Researcher: The target is a DUF3888 domain-containing protein from Bacillales, possibly just one domain of it, and the binder is an antibody Fv.

Target sequence: MNKTMLPAIILTFLLLSFGGTPKATADTEIIPQDQFPSLLEGAFLRSLGWTILDIMEAHGDTQLFENERIEKISQNNGQYDVTLRVIGFEGAHSPPYKLIRMTIRFPGNGGNANYSVISYSHRIISDKEFEELTKNAMK

Starting VH and VL: VH: QVQLQQSGAELMKPGASVKISCKATGYTFEDSYMEWVKQRPGHGLEWIGEIIPFFDFKNYNEKFKGKATFTADTSSNTAYMQLSSLTSEDSAVYYCARRIFRVHEGFDYWGQGTSVTVSS VL: DIKMTQSPSSMYASLGERVTITCKASQDISNQLSWFQQKPGKSPKTLIYRANRLKDGVPSRFSGSGSGQDYSLTISSLEYEDMGIYYCLQNSKYPLTFGSGTKLEIK

This is the structural model for those sequences.
Amino acid sequence: MNKTMLPAIILTFLLLSFGGTPKATADTEIIPQDQFPSLLEGAFLRSLGWTILDIMEAHGDTQLFENERIEKISQNNGQYDVTLRVIGFEGAHSPPYKLIRMTIRFPGNGGNANYSVISYSHRIISDKEFEELTKNAMK
Amino acid sequence: QVQLQQSGAELMKPGASVKISCKATGYTFEDSYMEWVKQRPGHGLEWIGEIIPFFDFKNYNEKFKGKATFTADTSSNTAYMQLSSLTSEDSAVYYCARRIFRVHEGFDYWGQGTSVTVSS
Amino acid sequence: DIKMTQSPSSMYASLGERVTITCKASQDISNQLSWFQQKPGKSPKTLIYRANRLKDGVPSRFSGSGSGQDYSLTISSLEYEDMGIYYCLQNSKYPLTFGSGTKLEIK
């Protein structure tokens, strides 16, 4: 291959790759829940420990949590919406377990907020669902 | 590697107070529970309580409320337990132990123990 | 408080025997049970957590089983180094509570 053919081939593959990416997936990333979390996911979630507890308390959940995972990241106009879930537990570690899901916007709305809470939900889960949600826990 | 190094043996008089230290190395000190356990000869093991240094979160066994006080110094990675108004019932070996916060593995590492002897 | 009834309180066994120690909780503890070994003059050492999870570095002859209120520790083939006192602990509900211990002696 000569130099001219190589640049054209690379440009063609780059254009196909770029044009082949759906616009929704270009600004949205879905995190597979059937795999162990990446070190980056783990590091980010650990940096949110106080933030997650504060958000939980503001919504009436005063228990501790475990097994945090990122489910989705979306980007819009320089703001990032991170959807994460945690498993709430009672006492030292006992049922009822709660699946607590929240979407947090970084930076927050209103110009001076570090974050905004976009959505929050929780529900009690069965022991079977608890086992499924925790089988790929990061240590 | 994880290590919990406790302060040395203490010989105390009744009515005094003692402060036991537990220095943690090899992990992120503030992100775990630090558990405190009492062992008297013939009495097995008793849970005194716990602290999560990051949150200053403390749980005491009701039997030890007013007896034990937990503190932590995250700058030195050291947890403390103070025992007040000492009596002969407080003569025991006291252990610190780590329990991981966020990943549920129970007590995974123990300190070497601190002997406290309360004599007349 | 959850009472942990551990049995037997002491036992003798021969090298190579299968040994089983039990703990019964006064209520369901949802597999939040640990097993510890304590040798004379030493601090406790964790063997098992969450009823049946072997801690890294613990010999595979140790295993845990059970659910609900009833739990067991098994040593498949007793070795001399296994002599000591074994404790269970529940960490489901506060206060955390230990079993009274089982002294394992080798004859």

Numbering is sequential along each chain. What is the site like?

Modeller: It combines helical residues such as R46, W50, L53 and F130, strand residues F89 and Y97, and loops at L64–N67, G91–P95 and A137–K139. The structures are computed, and so is every verdict on whether binding gains, loses or holds; nothing is measured.

Researcher: The first step pairs VL S30F in CDR-L1 with VL Y94M in CDR-L3. What happens?

Modeller: Predicted binding is reduced. VL S30 lies against target P95, and VL Y94 against G91 and A92. The variant has no reliable pose, so I cannot say whether added bulk or the lost ring matters more.

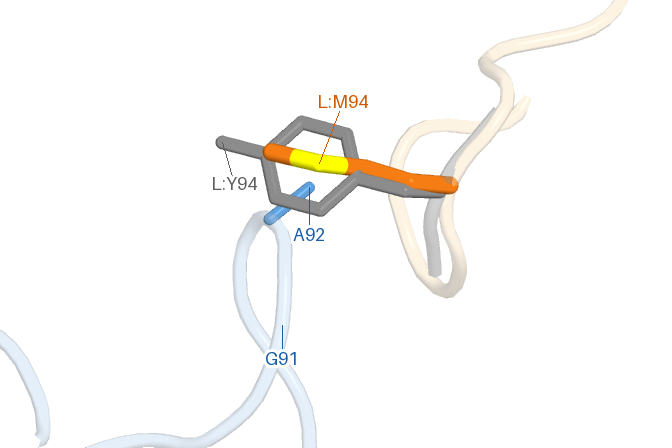
VL Y94M overlaid on the parent pose near G91 and A92, with the old side chain gray, the new one orange and target residues blue. In every panel, a dashed line is a polar contact in that particular model; the discussion ignores those that don't recur across predictions.

Researcher: And VH R102S, in CDR-H3?

Modeller: Predicted binding is essentially unchanged, so the parent sequence stays. The arginine packs on target F65 and forms a salt bridge with E68, but sits near the like-charged R46. Serine only grazes E66 and K139 in a shifted pose. Losing both an attraction and a repulsion may even out.

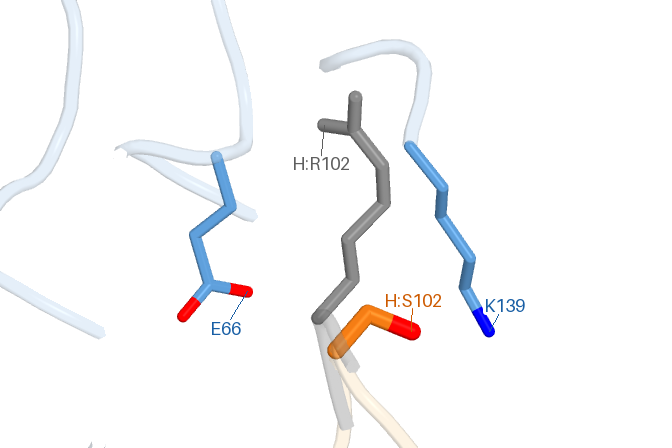
VH R102S with target E66 and K139.

Researcher: What about VH I52R in CDR-H2, with VH R99K and R102Y in CDR-H3?

Modeller: The trio underperforms in silico. In the parent sequence, VH I52 and R99 only brush target L64 and A92, respectively. Tyrosine cannot keep the E68 salt bridge, but neither could serine, and without a dependable pose the cause stays open.

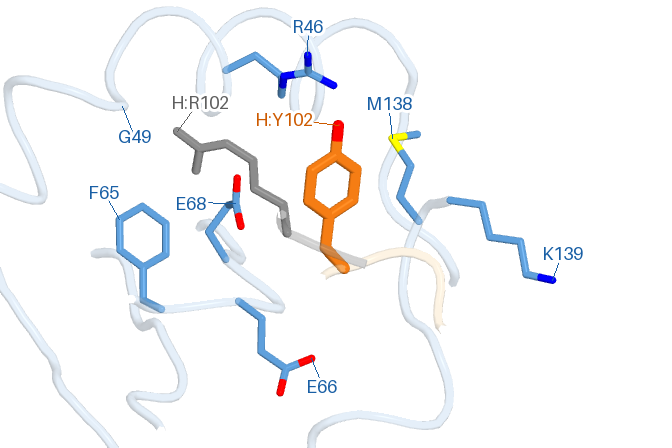
VH R102Y overlaid on the parent pose near target R46, F65 and E68.

Researcher: How does VH F101S fare alongside VL Y94F?

Modeller: Computed binding goes up, and this becomes the parent sequence. VH 101 gives up packing on target L64, while VL 94, without its hydroxyl, moves from G91 and A92 to A92 and H93. In the shifted pose, VH Y33 takes over L64 and VH E50 hydrogen-bonds to H93. A better fit around H93 may be the benefit, though neither substitution can be credited alone.

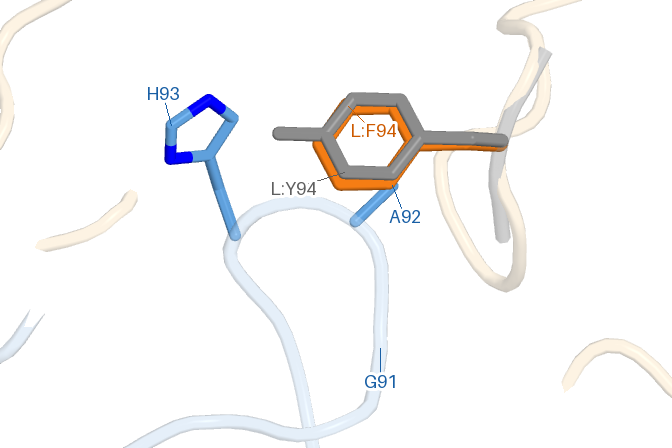
VL Y94F with target G91, A92 and H93.

Researcher: What does VH H104R do in CDR-H3?

Modeller: Predicted affinity holds about level, and it is not kept. Histidine skims target H93 and Y97, whereas the longer arginine packs on F130, apparently to little advantage.

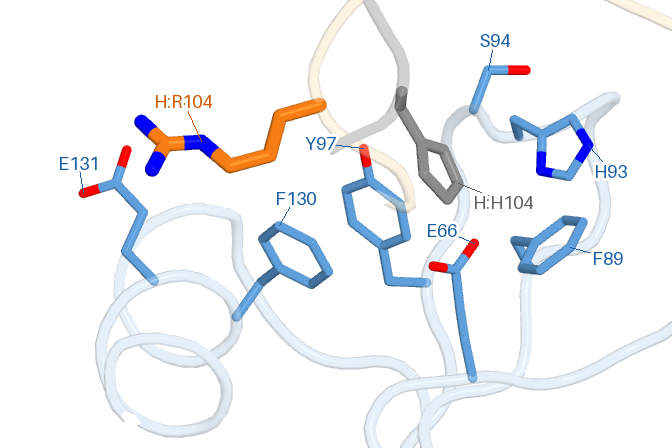
VH H104R with target H93, Y97 and F130.

Researcher: And VH E30W in CDR-H1 with VL N91F in CDR-L3?

Modeller: Predicted affinity falls steeply. VH E30 hardly contacts target R46, but VL N91 hydrogen-bonds to the backbone of A92, and through its own backbone to S94. Phenylalanine has no polar side-chain group to offer. That is a plausible cause, but no convincing pose emerges and the tryptophan could contribute.

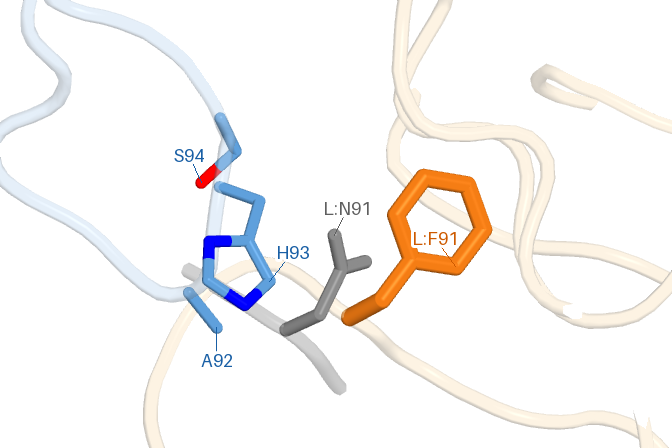
VL N91F with target A92, H93 and S94.

Researcher: Next come VH R99F, VH R102I and, in CDR-L3, VL S92L.

Modeller: They outperform the parent sequence in silico, and all are carried forward. The pose shifts, and VH 102 leaves target K139 to pack among E66, F89, H93, Y97 and F130, its backbone hydrogen-bonding to E66. A branched hydrocarbon suits such aromatic surroundings. VH F99 packs on H93 as the arginine did, VL L92 keeps the backbone bond to A92 and adds one to S94, and VH Y33 gains a hydrogen bond to E66. The isoleucine's contacts stand out, but the gain belongs to the set.

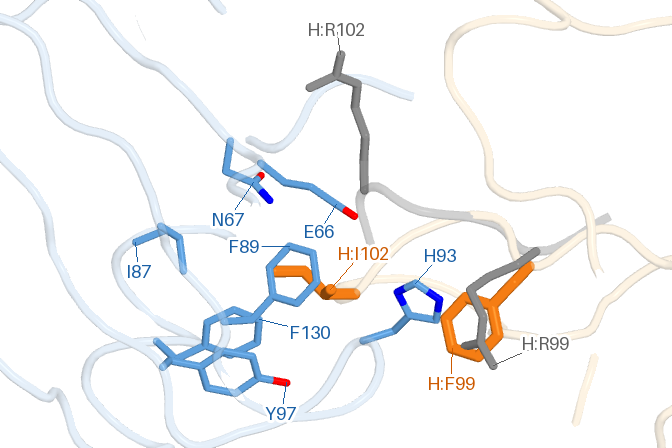
VH R102I and R99F with target E66, F89, H93, Y97 and F130.

Researcher: What follows from VH S101I with VL L92H?

Modeller: Computed binding goes down sharply. Where serine grazes target E66, the new isoleucine packs on E66, F89 and H93. Yet the pose moves, VH Y33 and I102 lose their hydrogen bonds to E66, and VL 92 loses its bond to S94. Bulk at VH 101 may displace better interactions, though the histidine could share responsibility.

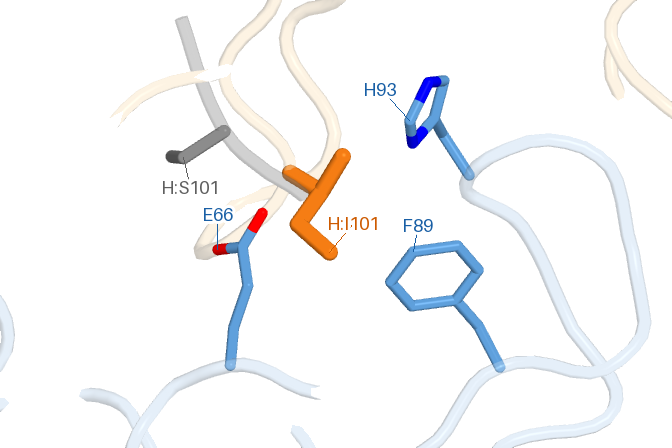
VH S101I with target E66, F89 and H93.

Researcher: And VL N91H alone?

Modeller: Predicted binding is greatly reduced, and the complex cannot be placed with confidence. Histidine can hydrogen-bond, but its ring probably cannot match the small amide's geometry against the backbone of target A92. That fits the phenylalanine result too.

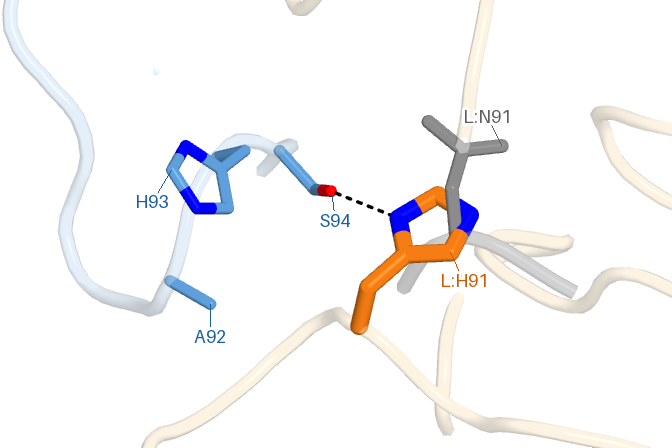
VL N91H with target A92, H93 and S94.

Researcher: What about VH F55S in CDR-H2?

Modeller: It underperforms by a wide margin in silico. The phenylalanine covers target G49, W50, L53 and F65, a largely hydrophobic patch. No trustworthy pose remains, presumably because a small polar side chain cannot bury that surface.

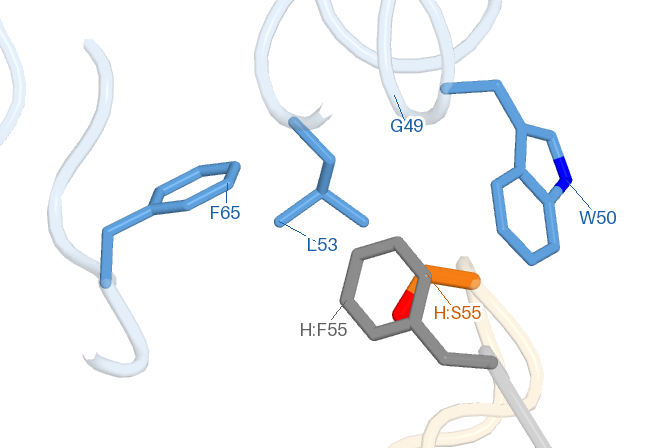
VH F55S with target G49, W50, L53 and F65.

Researcher: How does VH F99T compare?

Modeller: Predicted affinity falls. Threonine still packs on target H93, but nearby packing loosens: VH Y33 on E66, VH I52 on L64 and VH F54 on G49. Despite some new contacts elsewhere, the larger ring seems to support this arrangement better.

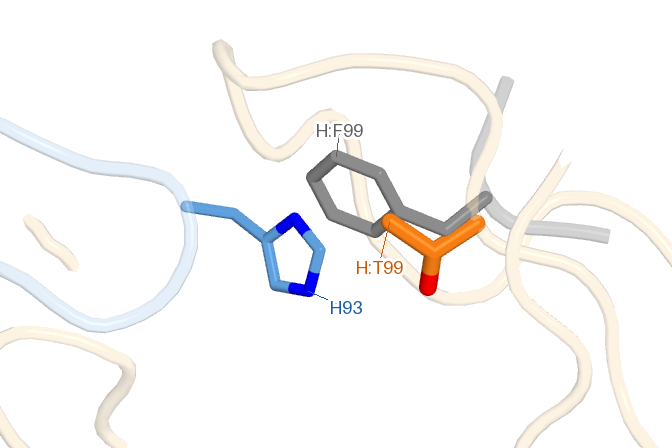
VH F99T with target H93.

Researcher: Take VH I102V and V103I in CDR-H3, with VL K93R in CDR-L3.

Modeller: Computed binding goes down. VH V102 makes backbone hydrogen bonds to target E66 and N67, but leaves the aromatic cluster for A137. VH 103 trades F130 and T134 for K139, and VH Y33 loses its E66 bond. VL 93 just brushes A92 either way. I suspect the lost CDR-H3 packing, although no substitution is isolated.

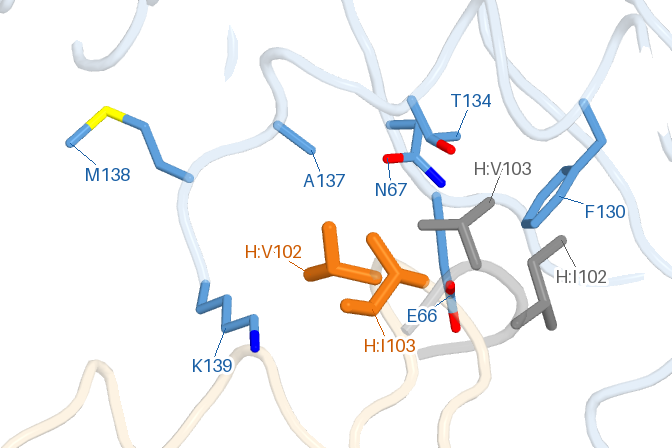
VH I102V and V103I with target E66, N67, F130, T134, A137 and K139.

Researcher: And VH Y33G in CDR-H1 with VH F57S in CDR-H2?

Modeller: Predicted binding is reduced. Glycine forfeits the tyrosine's hydrogen bond to target E66 and its packing on E66 and H93. Serine gives up W50, L53 and L64, barely reaching T62. The pose shifts and VH D31 loses its salt bridge with R46. Either lost ring could matter.

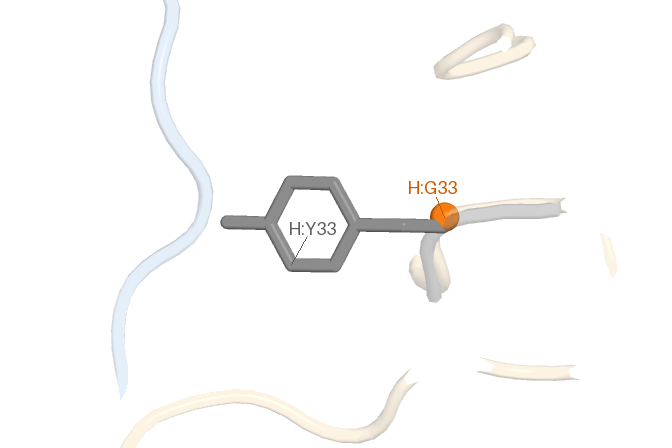
VH Y33G, with no target residue near enough to draw.

Researcher: What is the result of VH F99D with VH I102T?

Modeller: Predicted affinity falls a long way, with no credible pose. Aspartate replaces the ring against target H93 with a charge, and threonine brings a hydroxyl to the position facing F89, Y97 and F130. Both could be costly to bury.

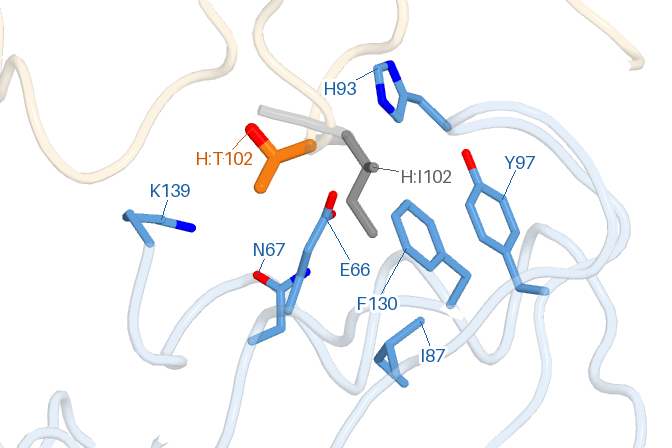
VH I102T with target E66, H93, Y97 and F130.

Researcher: And VH F55I with VL L96I in CDR-L3?

Modeller: The pair underperforms in silico. VH I55 keeps target G49 and W50, adding a backbone hydrogen bond to W50, but no longer packs on L53 or F65. VL 96 scarcely meets A92 before or after. Together with the serine result, this suggests VH 55 needs a ring's breadth.

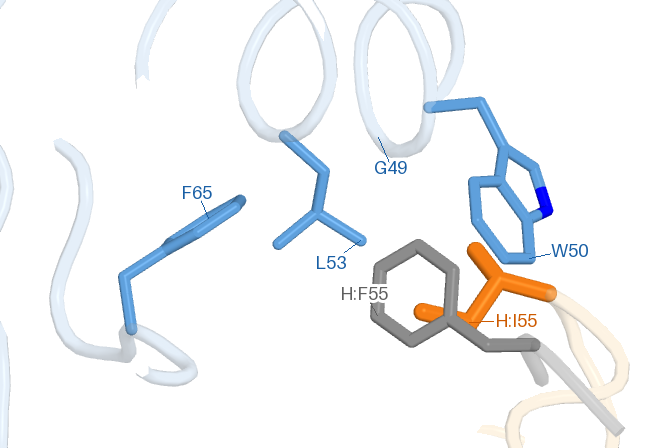
VH F55I with target G49, W50, L53 and F65.

Researcher: What about VH F57I?

Modeller: Predicted binding is improved, and the substitution is kept. Phenylalanine packs on target W50, L53 and L64, while isoleucine only lightly touches L53 and L64. The contacts do not explain the gain.

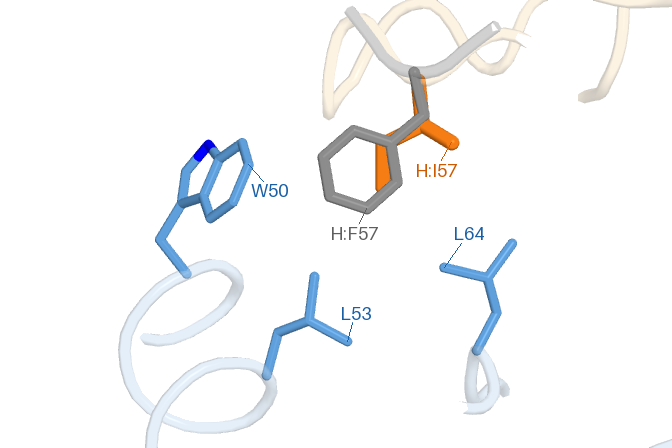
VH F57I with target W50, L53 and L64.

Researcher: Which design comes out best overall?

Modeller: That one, carrying VH F57I, R99F, F101S and R102I with VL S92L and Y94F. Its predicted binding is far better than the start's, though the modelled interface is only moderately confident.

Final VH and VL: VH: QVQLQQSGAELMKPGASVKISCKATGYTFEDSYMEWVKQRPGHGLEWIGEIIPFFDIKNYNEKFKGKATFTADTSSNTAYMQLSSLTSEDSAVYYCARFISIVHEGFDYWGQGTSVTVSS VL: DIKMTQSPSSMYASLGERVTITCKASQDISNQLSWFQQKPGKSPKTLIYRANRLKDGVPSRFSGSGSGQDYSLTISSLEYEDMGIYYCLQNLKFPLTFGSGTKLEIK

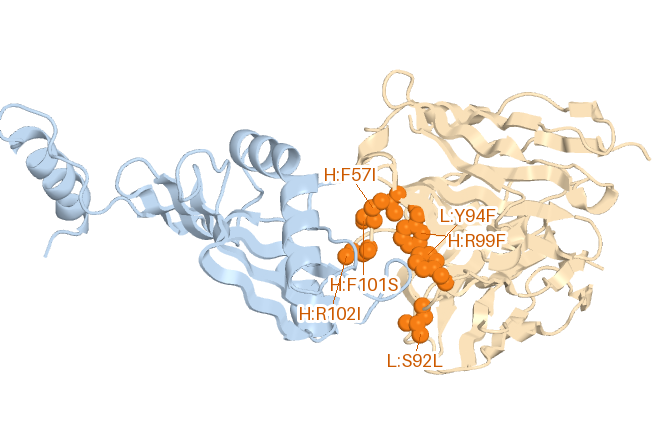
The final complex, target pale blue and binder pale orange, with side chains that differ from the start as orange spheres.

Researcher: So what does this target want from a binder?

Modeller: The predictions favor hydrophobic packing in two places: phenylalanine at VH 55 over target G49, W50, L53 and F65, and isoleucine at VH 102 among F89, H93, Y97 and F130. They also favor phenylalanine at VH 99 against H93, isoleucine at VH 57, and asparagine at VL 91 to bond with the A92 backbone. A small VH 101, VL L92 and VL F94 belong to the preferred design, but only ever arrive with other substitutions.

In the model, VH Y33 and E50 hydrogen-bond to target E66 and H93, respectively. Salt bridges join VH D31 to R46, VH E105 to K139, and VL R50 and R53 to E131, though none is probed directly.

The predictions argue against rings at VL 91 and smaller side chains at VH 55 or 99. Less certainly, they disfavor bulk at VH 101, shortening VH I102 and removing VH Y33, particularly where the hydrogen bonds to target E66 are lost.